The starting design is an 85-residue minibinder that lies with a strand and a helix against its target, a DUF2794 domain-containing protein from Alphaproteobacteria.

Starting binder: SPEYEPALYHLRLQVIRGGKPETVSDERIEISPKEIVQRVRDFASKHTDVLRVTIQRPGGDHVIFEFPPDFVEGALSNMREVLAQ

Target: MTMDAIPPAPSAPSAPNPQQVAFDRREMSVIMSLYGRMVAAGEWRDYGISCLRDLAVFSVFRRTAEHPLYRIEKHPKLRNRQGLYAVVGMDGQILKRGSDLKAVLRVLERKLIRAVK

All structures and binding effects described here are computed, not measured in a laboratory.

The binder's fourth strand pairs with a target strand, I64 and E66 making backbone hydrogen bonds in the stretch from target Y47 to I49. Binder V63 and F65 rest on those target residues. From the binder's second helix, N78 hydrogen-bonds to the backbone of target F23, E81 forms a salt bridge with target R25, and V82 meets target Y47. In the flanking binder loops, D61 hydrogen-bonds to target Y35, and F71 lies against target Q20, C51, L52 and R53.

## Position 74

What does G74->D do in the binder's second helix? It ranks about the same. Glycine only grazes the target, whereas aspartate hydrogen-bonds to target Q20, and binder E66 gains bonds to target S50 and C51. The cost of drawing a charge out of water may offset these gains. The starting sequence remains the working design.

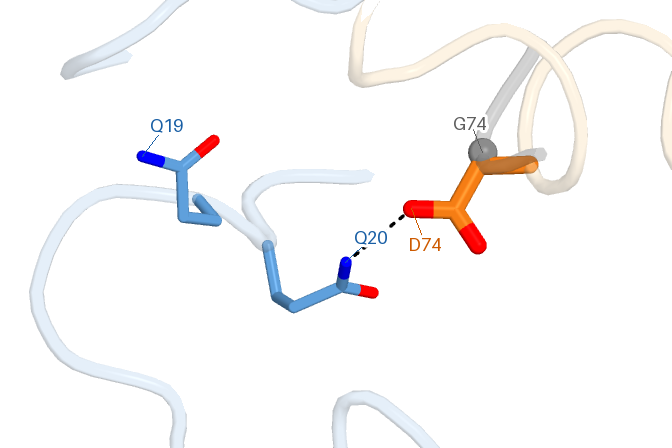
G74->D near target Q19 and Q20, with the old side chain gray, the new one orange and target residues blue. Here and below, any dashes link polar atoms that lie close in one sampled model; the text follows the consensus of the predictions, so the two can differ.

## Proline at 61

How does the loop before the fourth strand take D61->P? The calculation strongly favors it, and this becomes the working design. Proline gives up the hydrogen bond to target Y35 and only brushes target Y35, R45, D46 and Y47, while binder E66 adds a backbone bond to target C51. Proline restricts the backbone, so it may hold the strand ready for pairing.

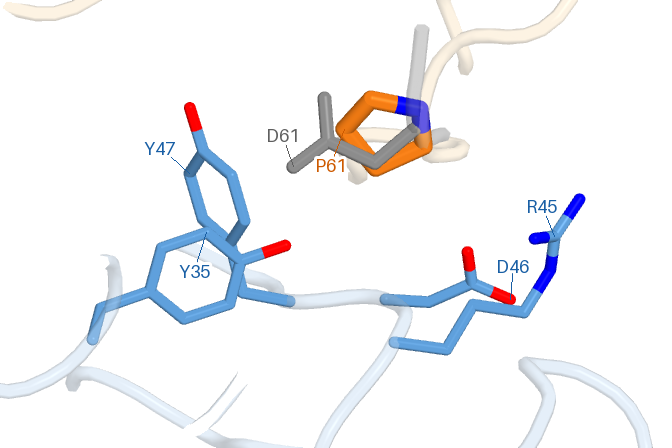
D61->P beside target Y35, R45, D46 and Y47.

## Glutamate at 61

And if P61->E puts a longer acid there? The variant ranks worse. Glutamate recovers the bond to target Y35 and leans on target Y47, but these contacts seem to be worth less than a rigid, uncharged residue. Proline stays.

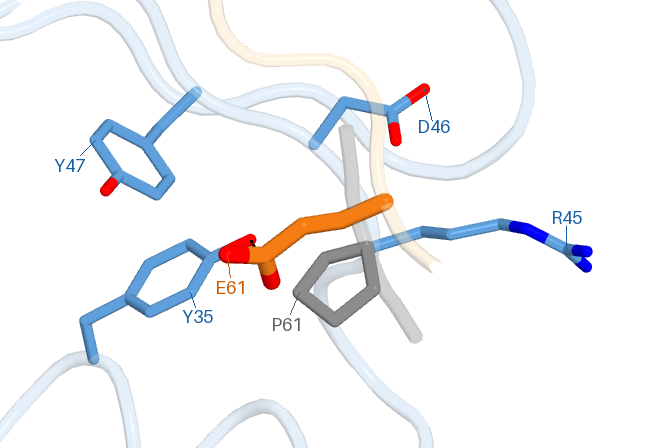
P61->E beside target Y35, R45, D46 and Y47.

## Positions 61, 82 and 85

What comes of P61->E/V82->I/Q85->V? Binding is predicted to weaken greatly. Glutamate behaves as before, isoleucine meets target Y47 as valine does, and binder position 85 makes no lasting contact either way. The contacts do not explain why the loss exceeds that from glutamate alone.

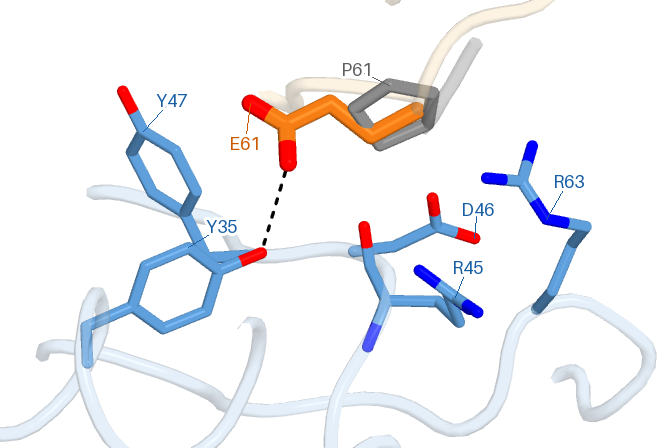
P61->E near target Y35, D46 and Y47, with the old binder laid onto the new pose.

## Tyrosine at 67

Does adding a hydroxyl on the fourth strand, F67->Y, matter? It is expected to hurt. Tyrosine sits more firmly on target C51 than phenylalanine does, but binder F71 loses a backbone hydrogen bond it makes to target Q20 in the working design. Accommodating the hydroxyl may disturb the neighboring loop.

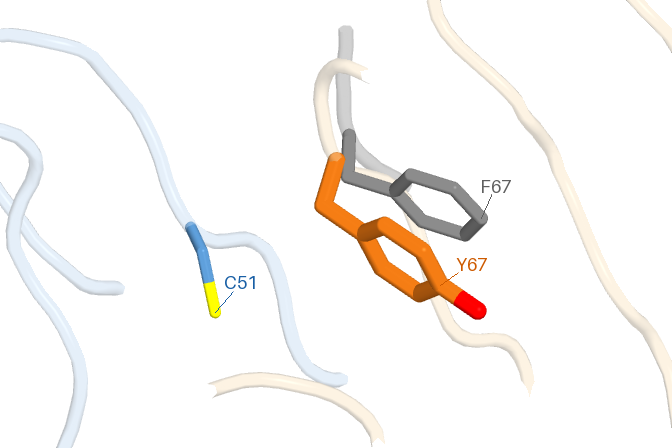
F67->Y next to target C51.

## Positions 66, 75 and 82

How does E66->D/A75->K/V82->L fare across the strand and helix? It is strongly disfavored by the calculation. Aspartate keeps the strand pairing and hydrogen-bonds to target S50, lysine settles against target Q20, and leucine reaches target M28 and M32 as well as Y47. Against this, binder F71 loses its backbone bond to target Q20. No single mutation can be blamed, and added contacts evidently do not guarantee a better rank.

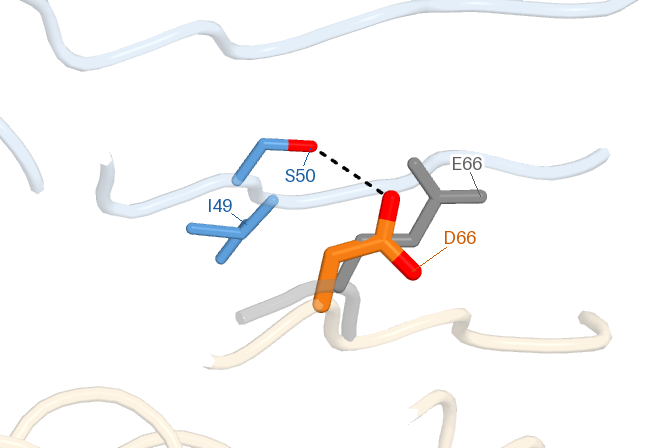
E66->D beside target I49 and S50.

## Positions 71, 75 and 81

What happens with F71->Q/A75->H/E81->K? This variant ranks far worse. Glutamine keeps contact with target Q20 but lets go of target L52 and R53, histidine meets target C51, and lysine leaves target R25, plausibly through charge repulsion. Binder E66 also loses its backbone bond to target C51, and binder V82 parts from target Y47. The damage is too widespread to assign to one mutation.

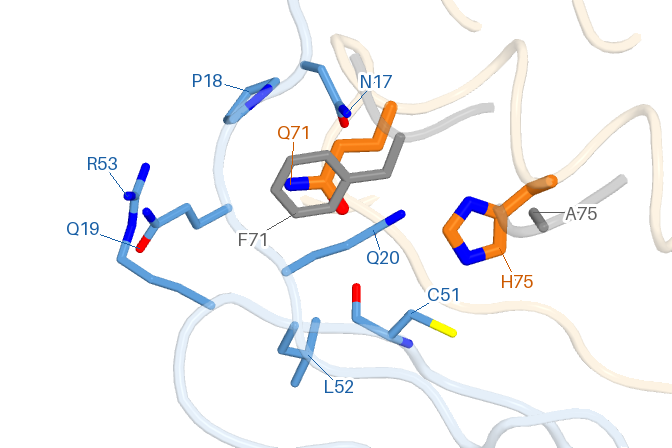
F71->Q and A75->H near target Q20, C51, L52 and R53.

## Methionine at 71

Can a flexible nonpolar chain stand in for the ring, as in F71->M? The swap is predicted to weaken binding. Methionine still touches target Q20, L52 and R53, but the backbone bond to target Q20 disappears. The stiffer ring may position this loop better.

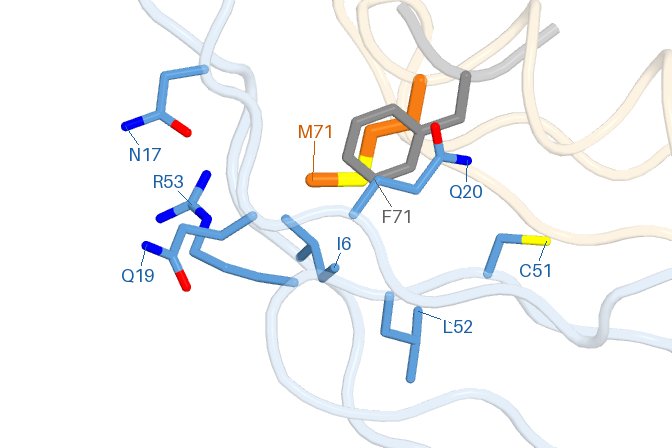
F71->M among target Q20, C51, L52 and R53.

## Position 63

How much does the extra carbon of V63->L change? It is expected to hurt a great deal. Both side chains rest on target Y47, and binder H62 even gains hydrogen bonds to target D46 and T64, so the contacts offer no explanation. Valine branches close to the backbone and generally suits strands better, which may matter where the proteins pair.

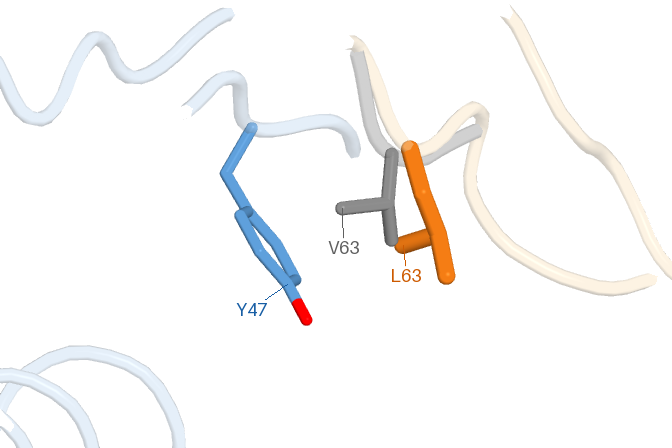
V63->L against target Y47.

## Phenylalanine at 78

What if N78->F trades a polar helix residue for an aromatic one? Binding is predicted to strengthen greatly, and the mutation joins P61 in the working design. Asparagine lies on target I49, whereas the ring reaches target M28. Binder I64 gains contact with target F61, although binder V82 leaves target Y47 and binder F71 loses its bond to target Q20. Covering the nonpolar methionine may outweigh those losses.

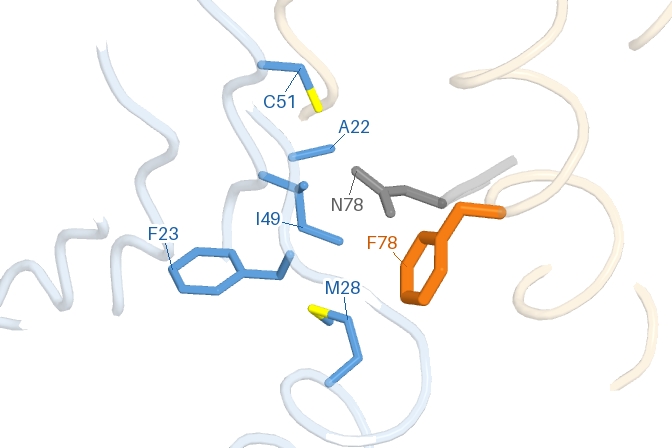
N78->F among target A22, F23, M28, I49 and C51.

## Glutamine at 71

With binder F78 in place, what does F71->Q do alone? It ranks far worse. The ring covers target Q20, A22 and C51, while glutamine keeps only Q20 of these and bonds to the backbone of target Q19. That bond apparently cannot repay the lost packing here.

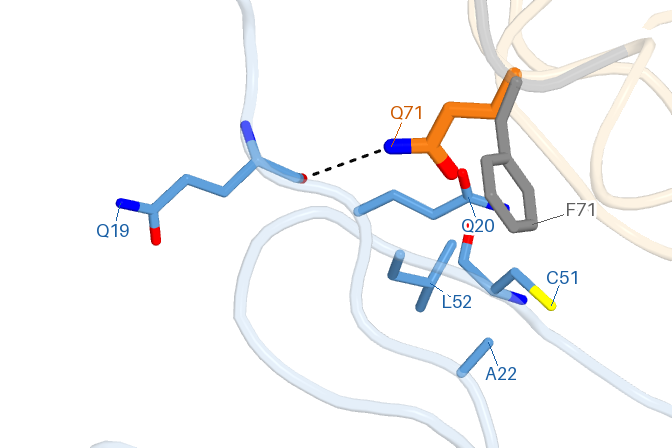
F71->Q near target Q19, Q20, A22 and C51.

## Positions 71, 78 and 81

Where does F71->Q/F78->N/E81->F land? It is favored by the calculation, and all three mutations enter the working design. F81 replaces the salt bridge to target R25 with packing across target R25, M28, S29 and M32. N78 bonds to the backbone of target F23 and touches target M28 and I49, and Q71 now lies on target Q20, C51, L52 and R53.

Elsewhere, binder F67 and A75 meet target C51 and binder D70 forms a salt bridge with target R53, while contacts with target F61 and S50 lapse. The new ring looks well suited to the methionines of the target helix, but it is not tested alone, so the gain belongs to the combination. Mutations that are unfavorable separately can be part of a favorable set.

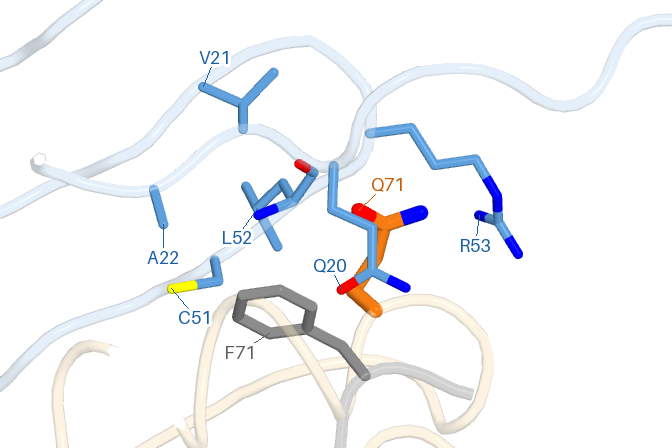
F71->Q among target Q20, C51, L52 and R53.

## Positions 65, 68 and 78

What follows from F65->M/P68->Q/N78->L? The calculation strongly disfavors it. Methionine scarcely reaches target I49, where the ring sat, and position 68 stays at the fringe. Leucine cannot make asparagine's bond to target F23. The binder shifts on the target and loses, among other contacts, the salt bridge to target R53. Any of the mutations could contribute.

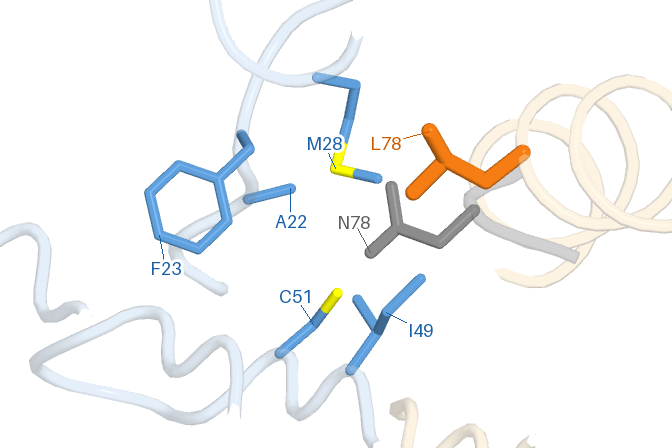
N78->L near target F23, M28 and I49.

## Leucine at 67

Is a smaller nonpolar side chain enough, as in F67->L? The variant ranks worse. Leucine loses the ring's contact with target C51, and binder Q71 slips off target L52, although binder E66 regains target S50. Taken with the tyrosine result, this suggests a preference for a ring without a polar tip.

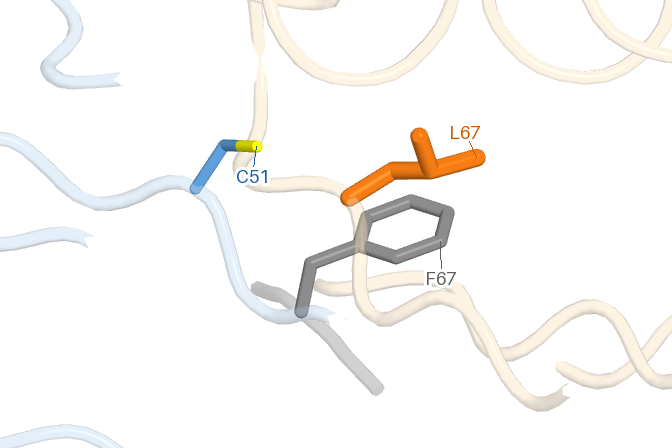
F67->L next to target C51.

## Position 82

What about V82->I by itself? The ranking hardly moves, so valine stays. Isoleucine keeps target Y47 and adds target M28 and M32. Binder F81 already covers those methionines, perhaps leaving little to gain.

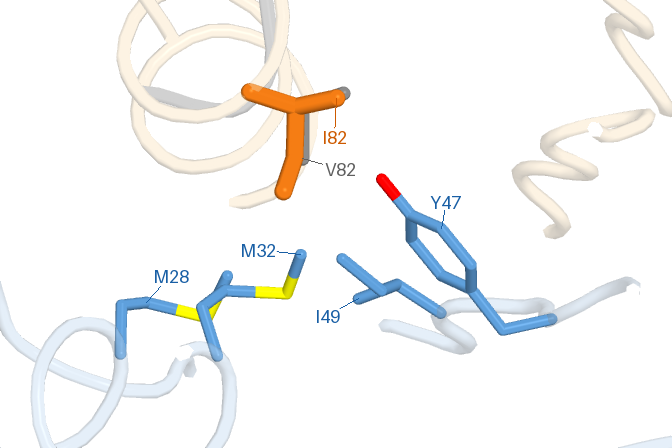
V82->I near target M28, M32, Y47 and I49.

## Aspartate at 78

How does N78->D, similar in shape but charged, compare? It is predicted to weaken binding sharply. The bond to the target F23 backbone and the packing on target M28 vanish, and binder F67, Q71 and A75 lose contacts around target C51 and L52. Aspartate lacks asparagine's hydrogen-bond donor, and its charge probably suits this largely nonpolar site poorly.

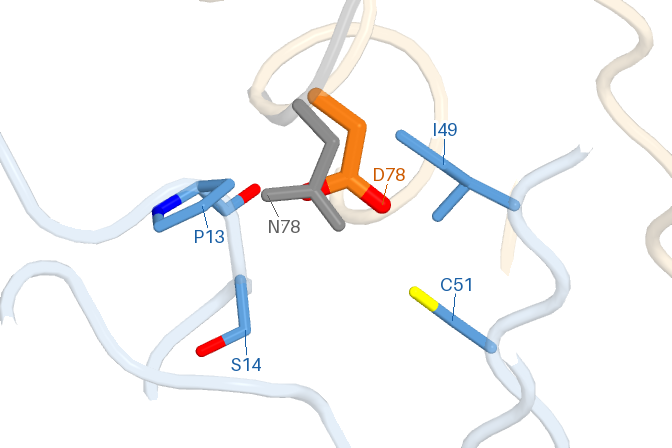
N78->D with target P13, S14, I49 and C51, the old binder laid onto the new pose.

## Position 73

Does removing a helix charge with E73->L make a difference? The calculation is essentially indifferent, and glutamate stays. Either side chain only skims target Q20, which suggests that this position contributes little to the interface.

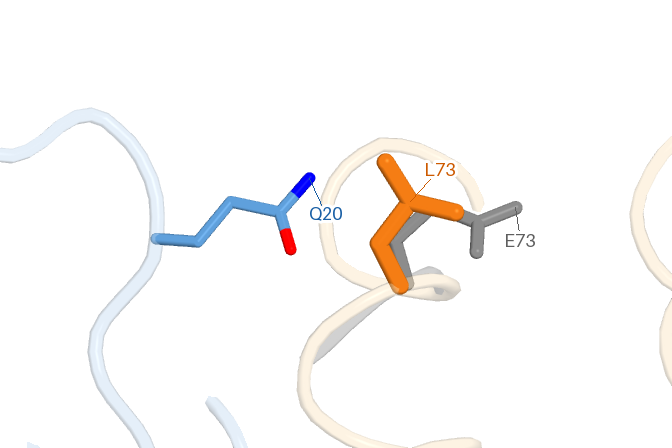
E73->L near target Q20.

## What the predictions favor

The best design carries D61->P/F71->Q/E81->F. It ranks far better than the start, and its interface is predicted with confidence.

Its sequence: SPEYEPALYHLRLQVIRGGKPETVSDERIEISPKEIVQRVRDFASKHTDVLRVTIQRPGGPHVIFEFPPDQVEGALSNMRFVLAQ

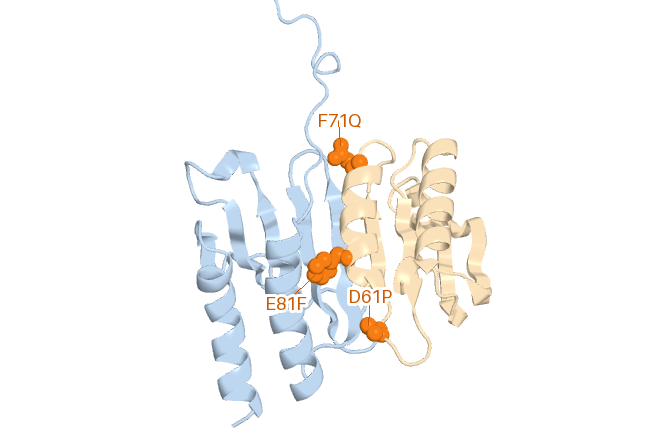
The whole final complex, with the target pale blue, the binder pale orange and side chains that differ from the start as orange spheres.

The predictions favor a binder strand whose backbone, at positions 62 to 66, pairs with target Y47, I49 and C51. Binder V63, F65 and F67 lay nonpolar side chains over the same residues, and proline is preferred to an acid at 61, just before the strand.

From the binder helix, they favor covering the surface around target M28 and M32 with an aromatic ring, either F78 or, in the best combination, F81 alongside an N78 that bonds to the target F23 backbone. Valine suffices at binder position 82, and the mutations at 73 and 74 matter little. Binder position 71 depends on its setting: phenylalanine wins the single comparisons, and glutamine appears in a favored variant only with N78 and F81.

The binder changes to avoid, by these predictions, are an acid at 61 or 78, leucine at 63, and tyrosine or leucine at 67, even where the swap adds a hydrogen bond or a closer contact.